The target is an ShKT domain-containing protein from Dothideomycetes, and the sequence used here may be a single domain of it: MCFFECYKFSCRDWKWGNFKQHCNREYRIGETCGMKMIFCTIDLPDKCAFCEKIEKKLRRREKAMSDRARWLQEPHRFKASIEKAAEDIMTLEREIASIQAEKDRRYQNVGNTKRSG

The binder is a nanobody, a single antibody domain that reaches its target mainly through three loops, CDR1 to CDR3. Numbering runs sequentially along each chain as shown. The starting sequence is: QVQLVESGGGLVQAGGSLTLSCVASGRTSSIVITGWFRQAPGKEREFVAAINSPFGGTNYADSVKGRFTISRDDAKNTVYLQMNSLKPEETAVYYCAAARYPVSSTDPEYYDYWGQGTQVTVSS

Predicted structure:
Amino acid sequence: MCFFECYKFSCRDWKWGNFKQHCNREYRIGETCGMKMIFCTIDLPDKCAFCEKIEKKLRRREKAMSDRARWLQEPHRFKASIEKAAEDIMTLEREIASIQAEKDRRYQNVGNTKRSG
Amino acid sequence: QVQLVESGGGLVQAGGSLTLSCVASGRTSSIVITGWFRQAPGKEREFVAAINSPFGGTNYADSVKGRFTISRDDAKNTVYLQMNSLKPEETAVYYCAAARYPVSSTDPEYYDYWGQGTQVTVSS
Repeated sequence: MCFFECYKFSCRDWKWGNFKQHCNREYRIGETCGMKMIFCTIDLPDKCAFCEKIEKKLRRREKAMSDRARWLQEPHRFKASIEKAAEDIMTLEREIASIQAEKDRRYQNVGNTKRSG
Repeated sequence: QVQLVESGGGLVQAGGSLTLSCVASGRTSSIVITGWFRQAPGKEREFVAAINSPFGGTNYADSVKGRFTISRDDAKNTVYLQMNSLKPEETAVYYCAAARYPVSSTDPEYYDYWGQGTQVTVSS
């Protein structure tokens, strides 16, 4: 086990930071233990880049949803607008899902945090 | 922000059916997922079903697949849970919940808004 810094974003996602210290097993016998341990946690004031992108697209989705809901009160009058809004919503949902999947790949490949203090 | 009100709970005999309704009001365009959870006395809240708004799919707990159907009426801002072939062990308070983020639909921690619940009692 080797000790690393942990950066924690305001969105509660985190990533590994700088290497700080070898464990005794790795130091003495030259073998890596293959695990990462938290040396210290550094709180970052911003959301991670993935969460910022997702939030921006969710705001655009919310606007499209609101517009579509309004136009559905008179569907014969706003058929083209309703169809465009539906296409925009579906596109935004696919983009958000893609960003979420990439976030999960990158952050889920980092070692587990120990919960005891 | 978003208010959720459940209705349609009540007393039903085993093998019977009920339809639960969840009406959303307020900032409903922000909702990505609407789900149903249930909690029996002395037990933890458990996932029942979820639906992505407006074009996403559905997800069901294994214990209810084939018997329960979640559906949505966008014009009424209402999500329905059709419960068929009810069993006595499905007696619980049923909660509607809504999430703003496309995260795991089965985890109650990811749901931002919760209703007050509706009691479902299945007699033998």

The site is mostly a helical surface on the target. It mixes nonpolar side chains such as Leu58, Met65 and Ile96 with charged ones such as Glu62 and Arg61, and Arg12 lies on a nearby strand. All the structures and effects described here are computed, not measured in a laboratory.

What happens if the first round combines Ser29His/Pro54Val/Tyr110Arg? In the parent sequence, Ser29 in CDR1 touches the target's Met65 and hydrogen-bonds to the backbone of Ser66. Pro54 in CDR2 rests on Met65 and Ile89, while Tyr110 in CDR3 has no steady partner. The trio is predicted to be beneficial and becomes the new parent. His29 now reaches Glu62, Met65 and Ser66, Val54 meets Arg61, Glu93 and Ile96, and Arg110 lies against Arg12 despite their like charges. The whole pose shifts, so the gain can't be assigned to one substitution, though added nonpolar contact, including Val32 on Leu58, may contribute.

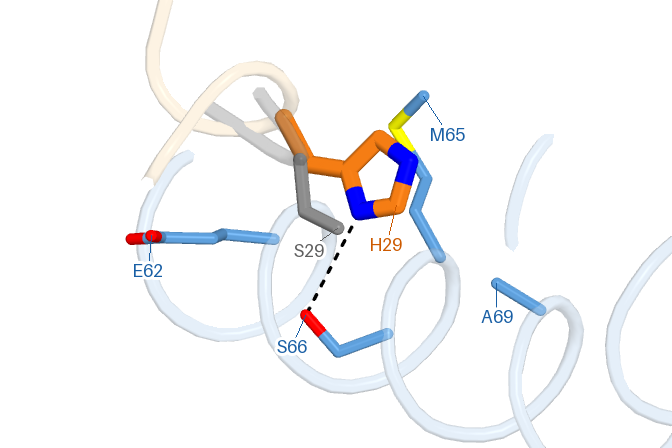
Ser29His in close-up, with the old side chain in gray, the new one in orange and target residues Glu62, Met65, Ser66 and Ala69 in blue. The close-ups each come from a single predicted structure, whose polar contacts are dashed; some don't hold up in repeat predictions, and the text doesn't count them.

Can position 29 go back to serine if its neighbor grows? This round tests His29Ser/Val32Ile. His29 contacts Glu62, Met65 and Ser66, and Val32 sits on Leu58. The pair ranks far lower, and the parent sequence stays. The model finds no binding pose it trusts, so there are no new contacts to explain the drop.

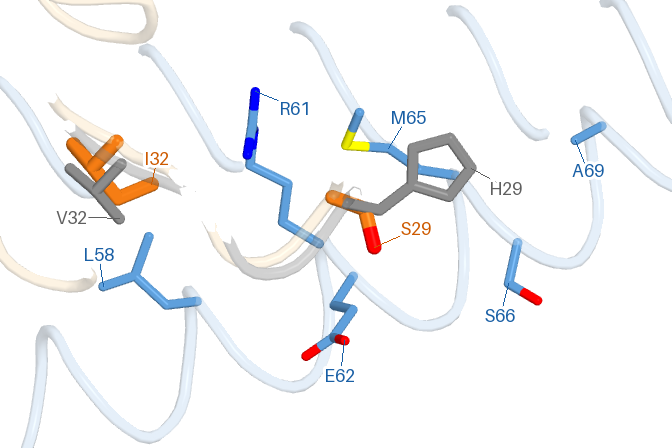
His29Ser and Val32Ile near target residues Leu58, Arg61, Glu62, Met65, Ser66 and Ala69.

Does the interface need its charges at Arg27 and Asp107? Arg27, in CDR1, forms a salt bridge with the target's Glu62, and Asp107, in CDR3, lies at the edge of contact with Arg12. The round makes Arg27Ile/Asp107Gly. It is expected to hurt badly, and the parent is kept. Again no reliable pose emerges. One plausible factor is that isoleucine offers Glu62 neither a charge nor a hydrogen bond.

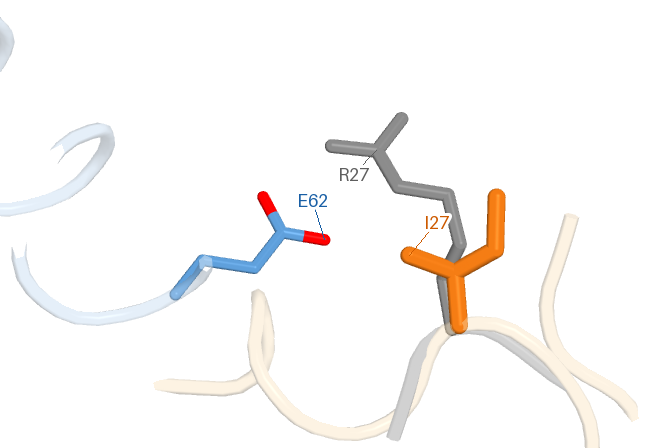
Arg27Ile beside target residue Glu62, with the variant laid onto the earlier design's pose.

How does the site take a change in side-chain size at three places, Ser30Tyr/Val32Ile/Phe55Leu? Ser30 rests on Glu62, Val32 on Leu58, and Phe55 on Ile96, Ala97 and Gln100. By the score the triple is far inferior, so nothing carries forward. The predicted binding arrangement is lost, and the round can't say which substitution is responsible.

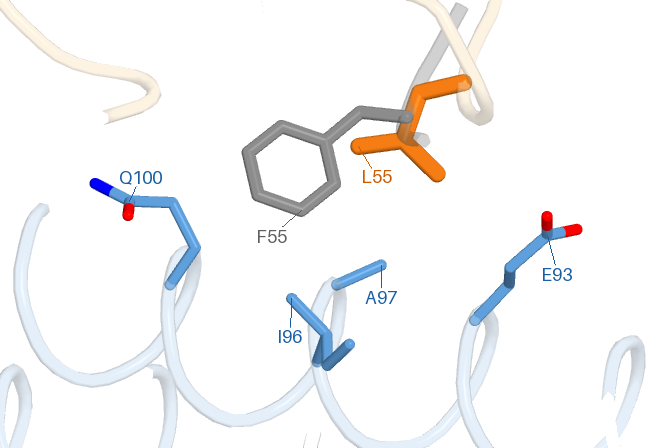
Phe55Leu near target residues Glu93, Ile96, Ala97 and Gln100, with the variant laid onto the earlier design's pose.

What about Val32Pro/Arg110Ile? Val32 still covers Leu58, and Arg110 still lies along Arg12. This pair is predicted to be strongly deleterious, and the parent sequence stands. No dependable pose remains. Proline restricts the backbone, which may disturb CDR1, but the loss of Arg110 is not separated from that effect.

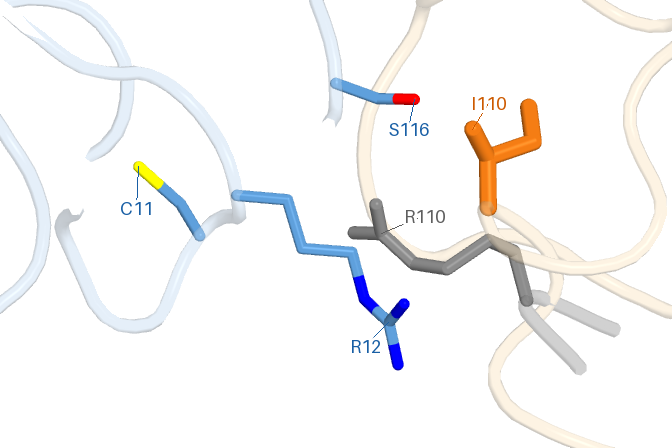
Arg110Ile near target residues Cys11, Arg12 and Ser116.

Does CDR2 work with less bulk? In Ser53Ala/Phe55Leu, the old Ser53 only grazes Arg61 and Glu93, whereas Phe55 spans Ile96, Ala97 and Gln100. The round is superior by the score, and both substitutions are carried forward. Ala53 keeps the same light touch. Leu55 stays on Ile96 and Ala97 but gives up Gln100, perhaps because a smaller aliphatic side chain is enough for that nonpolar patch.

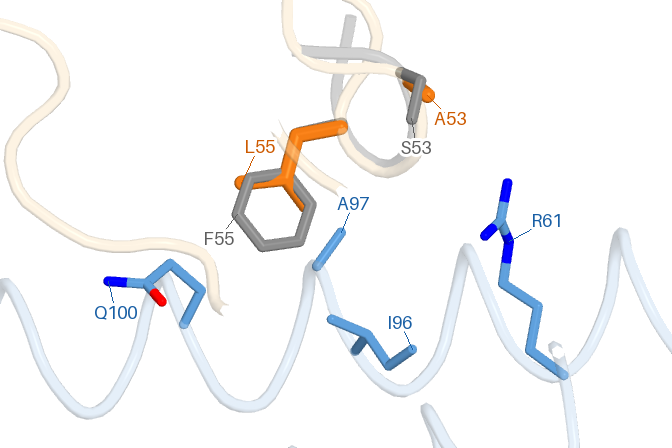
Phe55Leu and Ser53Ala near target residues Arg61, Ile96, Ala97 and Gln100.

Can CDR1 add a ring while CDR3 drops an acid? The round is Ser30His/Asp107Ala. Ser30 brushes Glu62, and Asp107 now makes a salt bridge with Arg12. The result ranks far lower, leaving the parent unchanged. His30 does settle on Glu62, but His29 lets go of the same residue, and Ala107 reaches nothing. The lost charge pairing with Arg12 is a likely contributor.

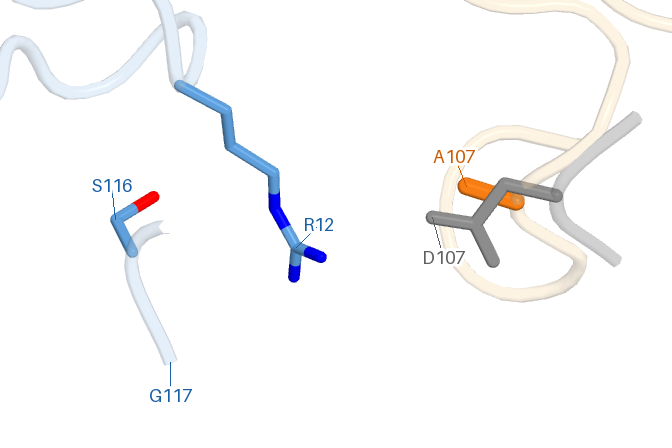
Asp107Ala near target residues Arg12, Ser116 and Gly117.

What do two neighboring isoleucines do in CDR3? Tyr101Ile/Pro102Ile replaces a tyrosine that packs against Glu55 and hydrogen-bonds to it, and a proline that leans on Ile54. The pair is expected to help, and it becomes the parent sequence. Ile101 still packs on Glu55, without the hydrogen bond, while Ile102 moves its contact to Gln100. These contacts alone don't explain the gain.

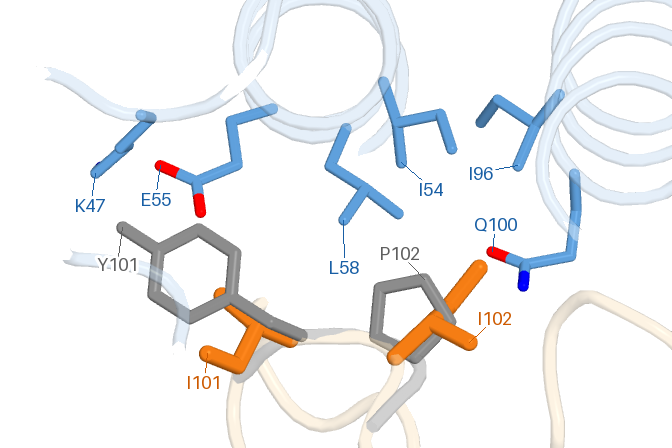
Pro102Ile and Tyr101Ile near target residues Lys47, Ile54, Glu55, Leu58, Ile96 and Gln100.

Can a neutral residue stand in for Arg27? Here Arg27Asn comes with Ala53Tyr/Ser104Asp. Arg27 holds its salt bridge with Glu62, Ala53 skims Arg61 and Glu93, and Ser104 skims Ser116. The score hardly moves: the round is predicted to be neutral, and the parent is retained. Asn27 hydrogen-bonds to Glu62, which may partly make up for the lost charge. Tyr53 adds no firm contact, and Asp104 has none.

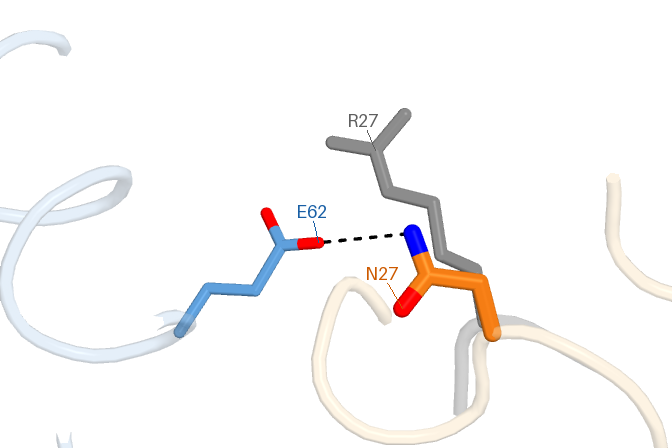
Arg27Asn beside target residue Glu62.

Is serine tolerated at position 29 when position 110 becomes aromatic? The round is His29Ser/Arg110Tyr. His29 touches Glu62, Met65 and Ser66. Arg110 hydrogen-bonds to the backbone of Cys11 and lies against Arg12. The combination is inferior by the score and is not kept. Ser29 retains only Glu62, while Tyr110 packs on Arg12 and hydrogen-bonds to it. The shorter serine's lost contact with Met65 and Ser66 may matter, though the two changes are not separated.

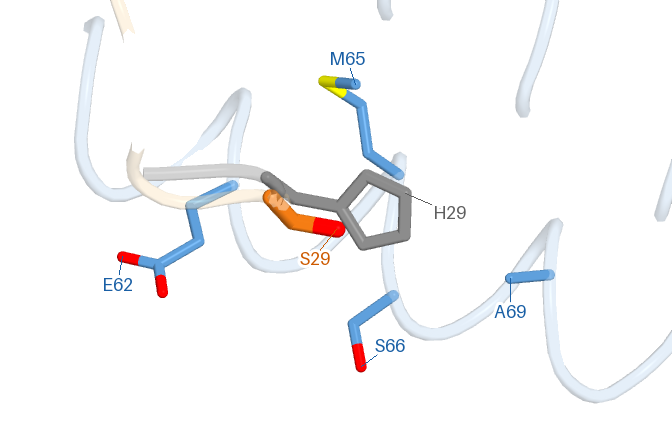
His29Ser near target residues Glu62, Met65, Ser66 and Ala69.

How do Val32Leu/Ala53Pro/Arg100Tyr fare? Val32 packs on Leu58, Arg100 in CDR3 grazes that same residue, and Ala53 sits lightly by Arg61 and Glu93. The trio is predicted to be severely deleterious, so the parent sequence remains. No trustworthy pose survives, and the cause stays open among the three.

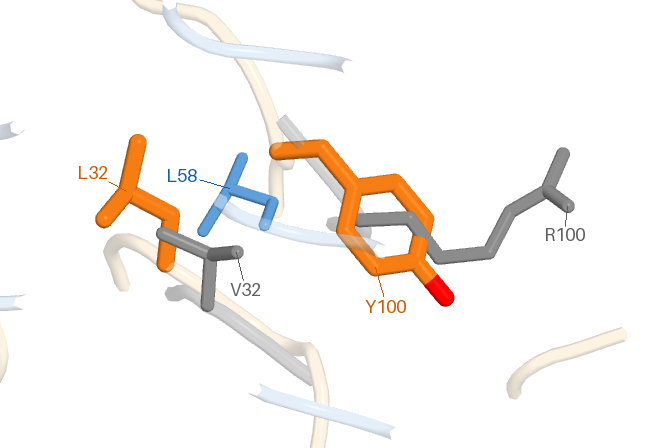
Arg100Tyr and Val32Leu near target residue Leu58.

Can the positive charge facing Glu62 be rearranged? Arg27Lys/Ser30Arg/Ile101Pro alters the Arg27 salt bridge, the Ser30 contact with Glu62 and the Ile101 contact with Glu55. The outcome is a large predicted loss, and the parent is unchanged. Arg30 gains a salt bridge with Glu62, and Arg100 pairs with Glu55 and Glu62, yet Lys27 and Pro101 have no steady contact. Leu55 also leaves Ile96 and Val54 leaves Leu58, so new charge pairs may not repay lost nonpolar packing.

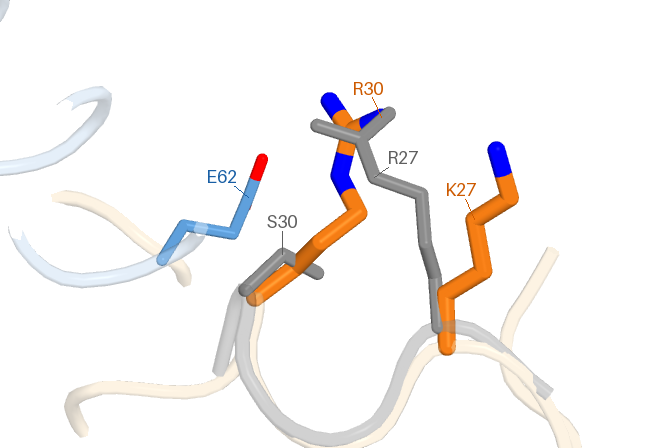
Ser30Arg and Arg27Lys near target residue Glu62.

Do the lightly placed CDR3 residues matter? Arg100Ser/Ser104Gln changes one residue that skims Leu58 and another that skims Ser116. The round ranks level with the parent sequence, which is kept. Ser100 still skims Leu58, Gln104 finds no lasting partner, and Ile102 loses Gln100. Small effects are plausible where the original contacts are so slight.

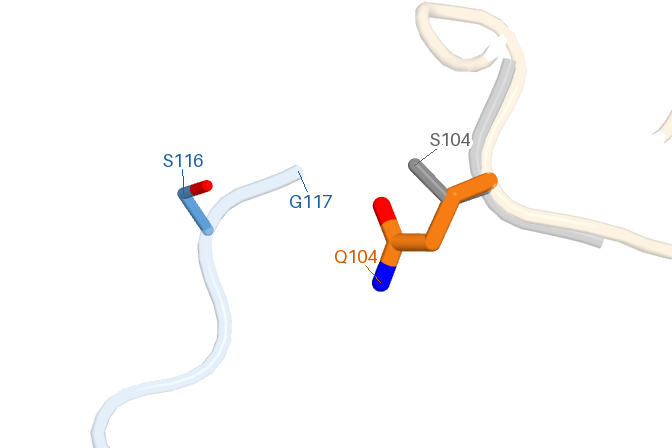
Ser104Gln near target residues Ser116 and Gly117.

Will CDR2 accept polar side chains? Val54Thr/Leu55Asp/Ser104Ala starts from Val54 on Leu58, Arg61 and Ile96, Leu55 on Ile96 and Ala97, and Ser104 near Ser116. It is expected to hurt greatly, and the parent stays. The pose is different: Thr54 packs on Glu93 and hydrogen-bonds to it, while Asp55 and Ala104 hold nothing steadily. A charged aspartate is probably a poor replacement for leucine on a nonpolar patch.

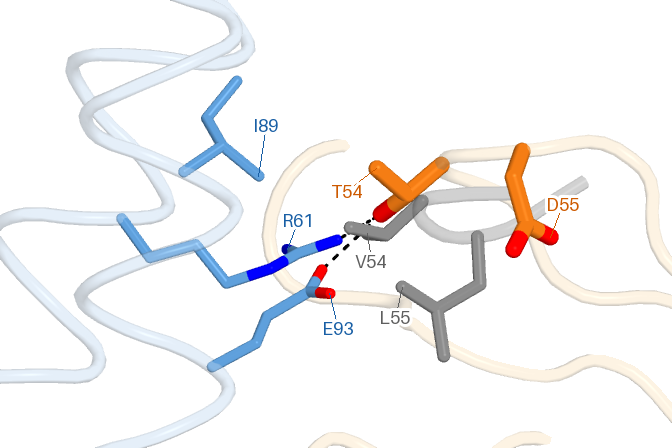
Val54Thr and Leu55Asp near target residues Arg61, Ile89 and Glu93, with the old binder laid onto the new pose.

Can Arg30 take over if position 27 turns acidic? Arg27Glu/Ser30Arg replaces the Arg27 salt bridge and the Ser30 contact, both at Glu62. The pair ranks far below the parent sequence and is set aside. Arg30 does form a salt bridge with Glu62, but Glu27 has no steady contact, plausibly because like charges repel.

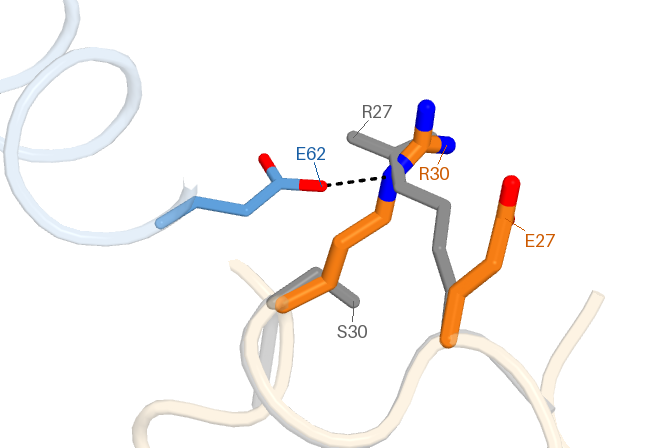
Ser30Arg and Arg27Glu near target residue Glu62.

The best design overall is the one that gained Tyr101Ile/Pro102Ile, on top of the two earlier sets of substitutions carried forward. It ranks far above the starting sequence, with moderate confidence in its predicted interface: QVQLVESGGGLVQAGGSLTLSCVASGRTHSIVITGWFRQAPGKEREFVAAINAVLGGTNYADSVKGRFTISRDDAKNTVYLQMNSLKPEETAVYYCAAARIIVSSTDPERYDYWGQGTQVTVSS

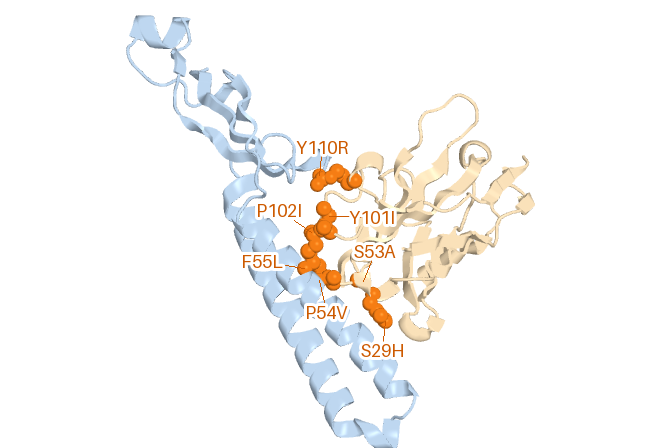
The whole final complex, with the target in pale blue, the binder in pale orange and the side chains that differ from the start as orange spheres.

What does this target want from a binder? The predictions favor a nonpolar center framed by charges. In CDR2, Val54 and Leu55 cover Leu58, Ile96 and Ala97, and an acid at 55 looks like a poor choice. In CDR1, Val32 on Leu58 is best left alone: isoleucine, leucine and proline appear only in rounds that fall far behind, though never by themselves.

Around that center, position 27 needs a partner for Glu62. Arginine serves well and asparagine seems tolerable, while isoleucine, lysine and glutamate all belong to failing combinations. His29 is favored over serine, and Ser30 over the larger side chains tried, again without isolated tests. In CDR3, Asp107 is worth keeping opposite Arg12, Arg110 outranks the combinations that replace it, and isoleucines suit 101 and 102 as a pair. Positions 100 and 104 appear more forgiving, so they are reasonable places to vary, but a tyrosine at 100 and an alanine at 104 occur only in rounds that do badly.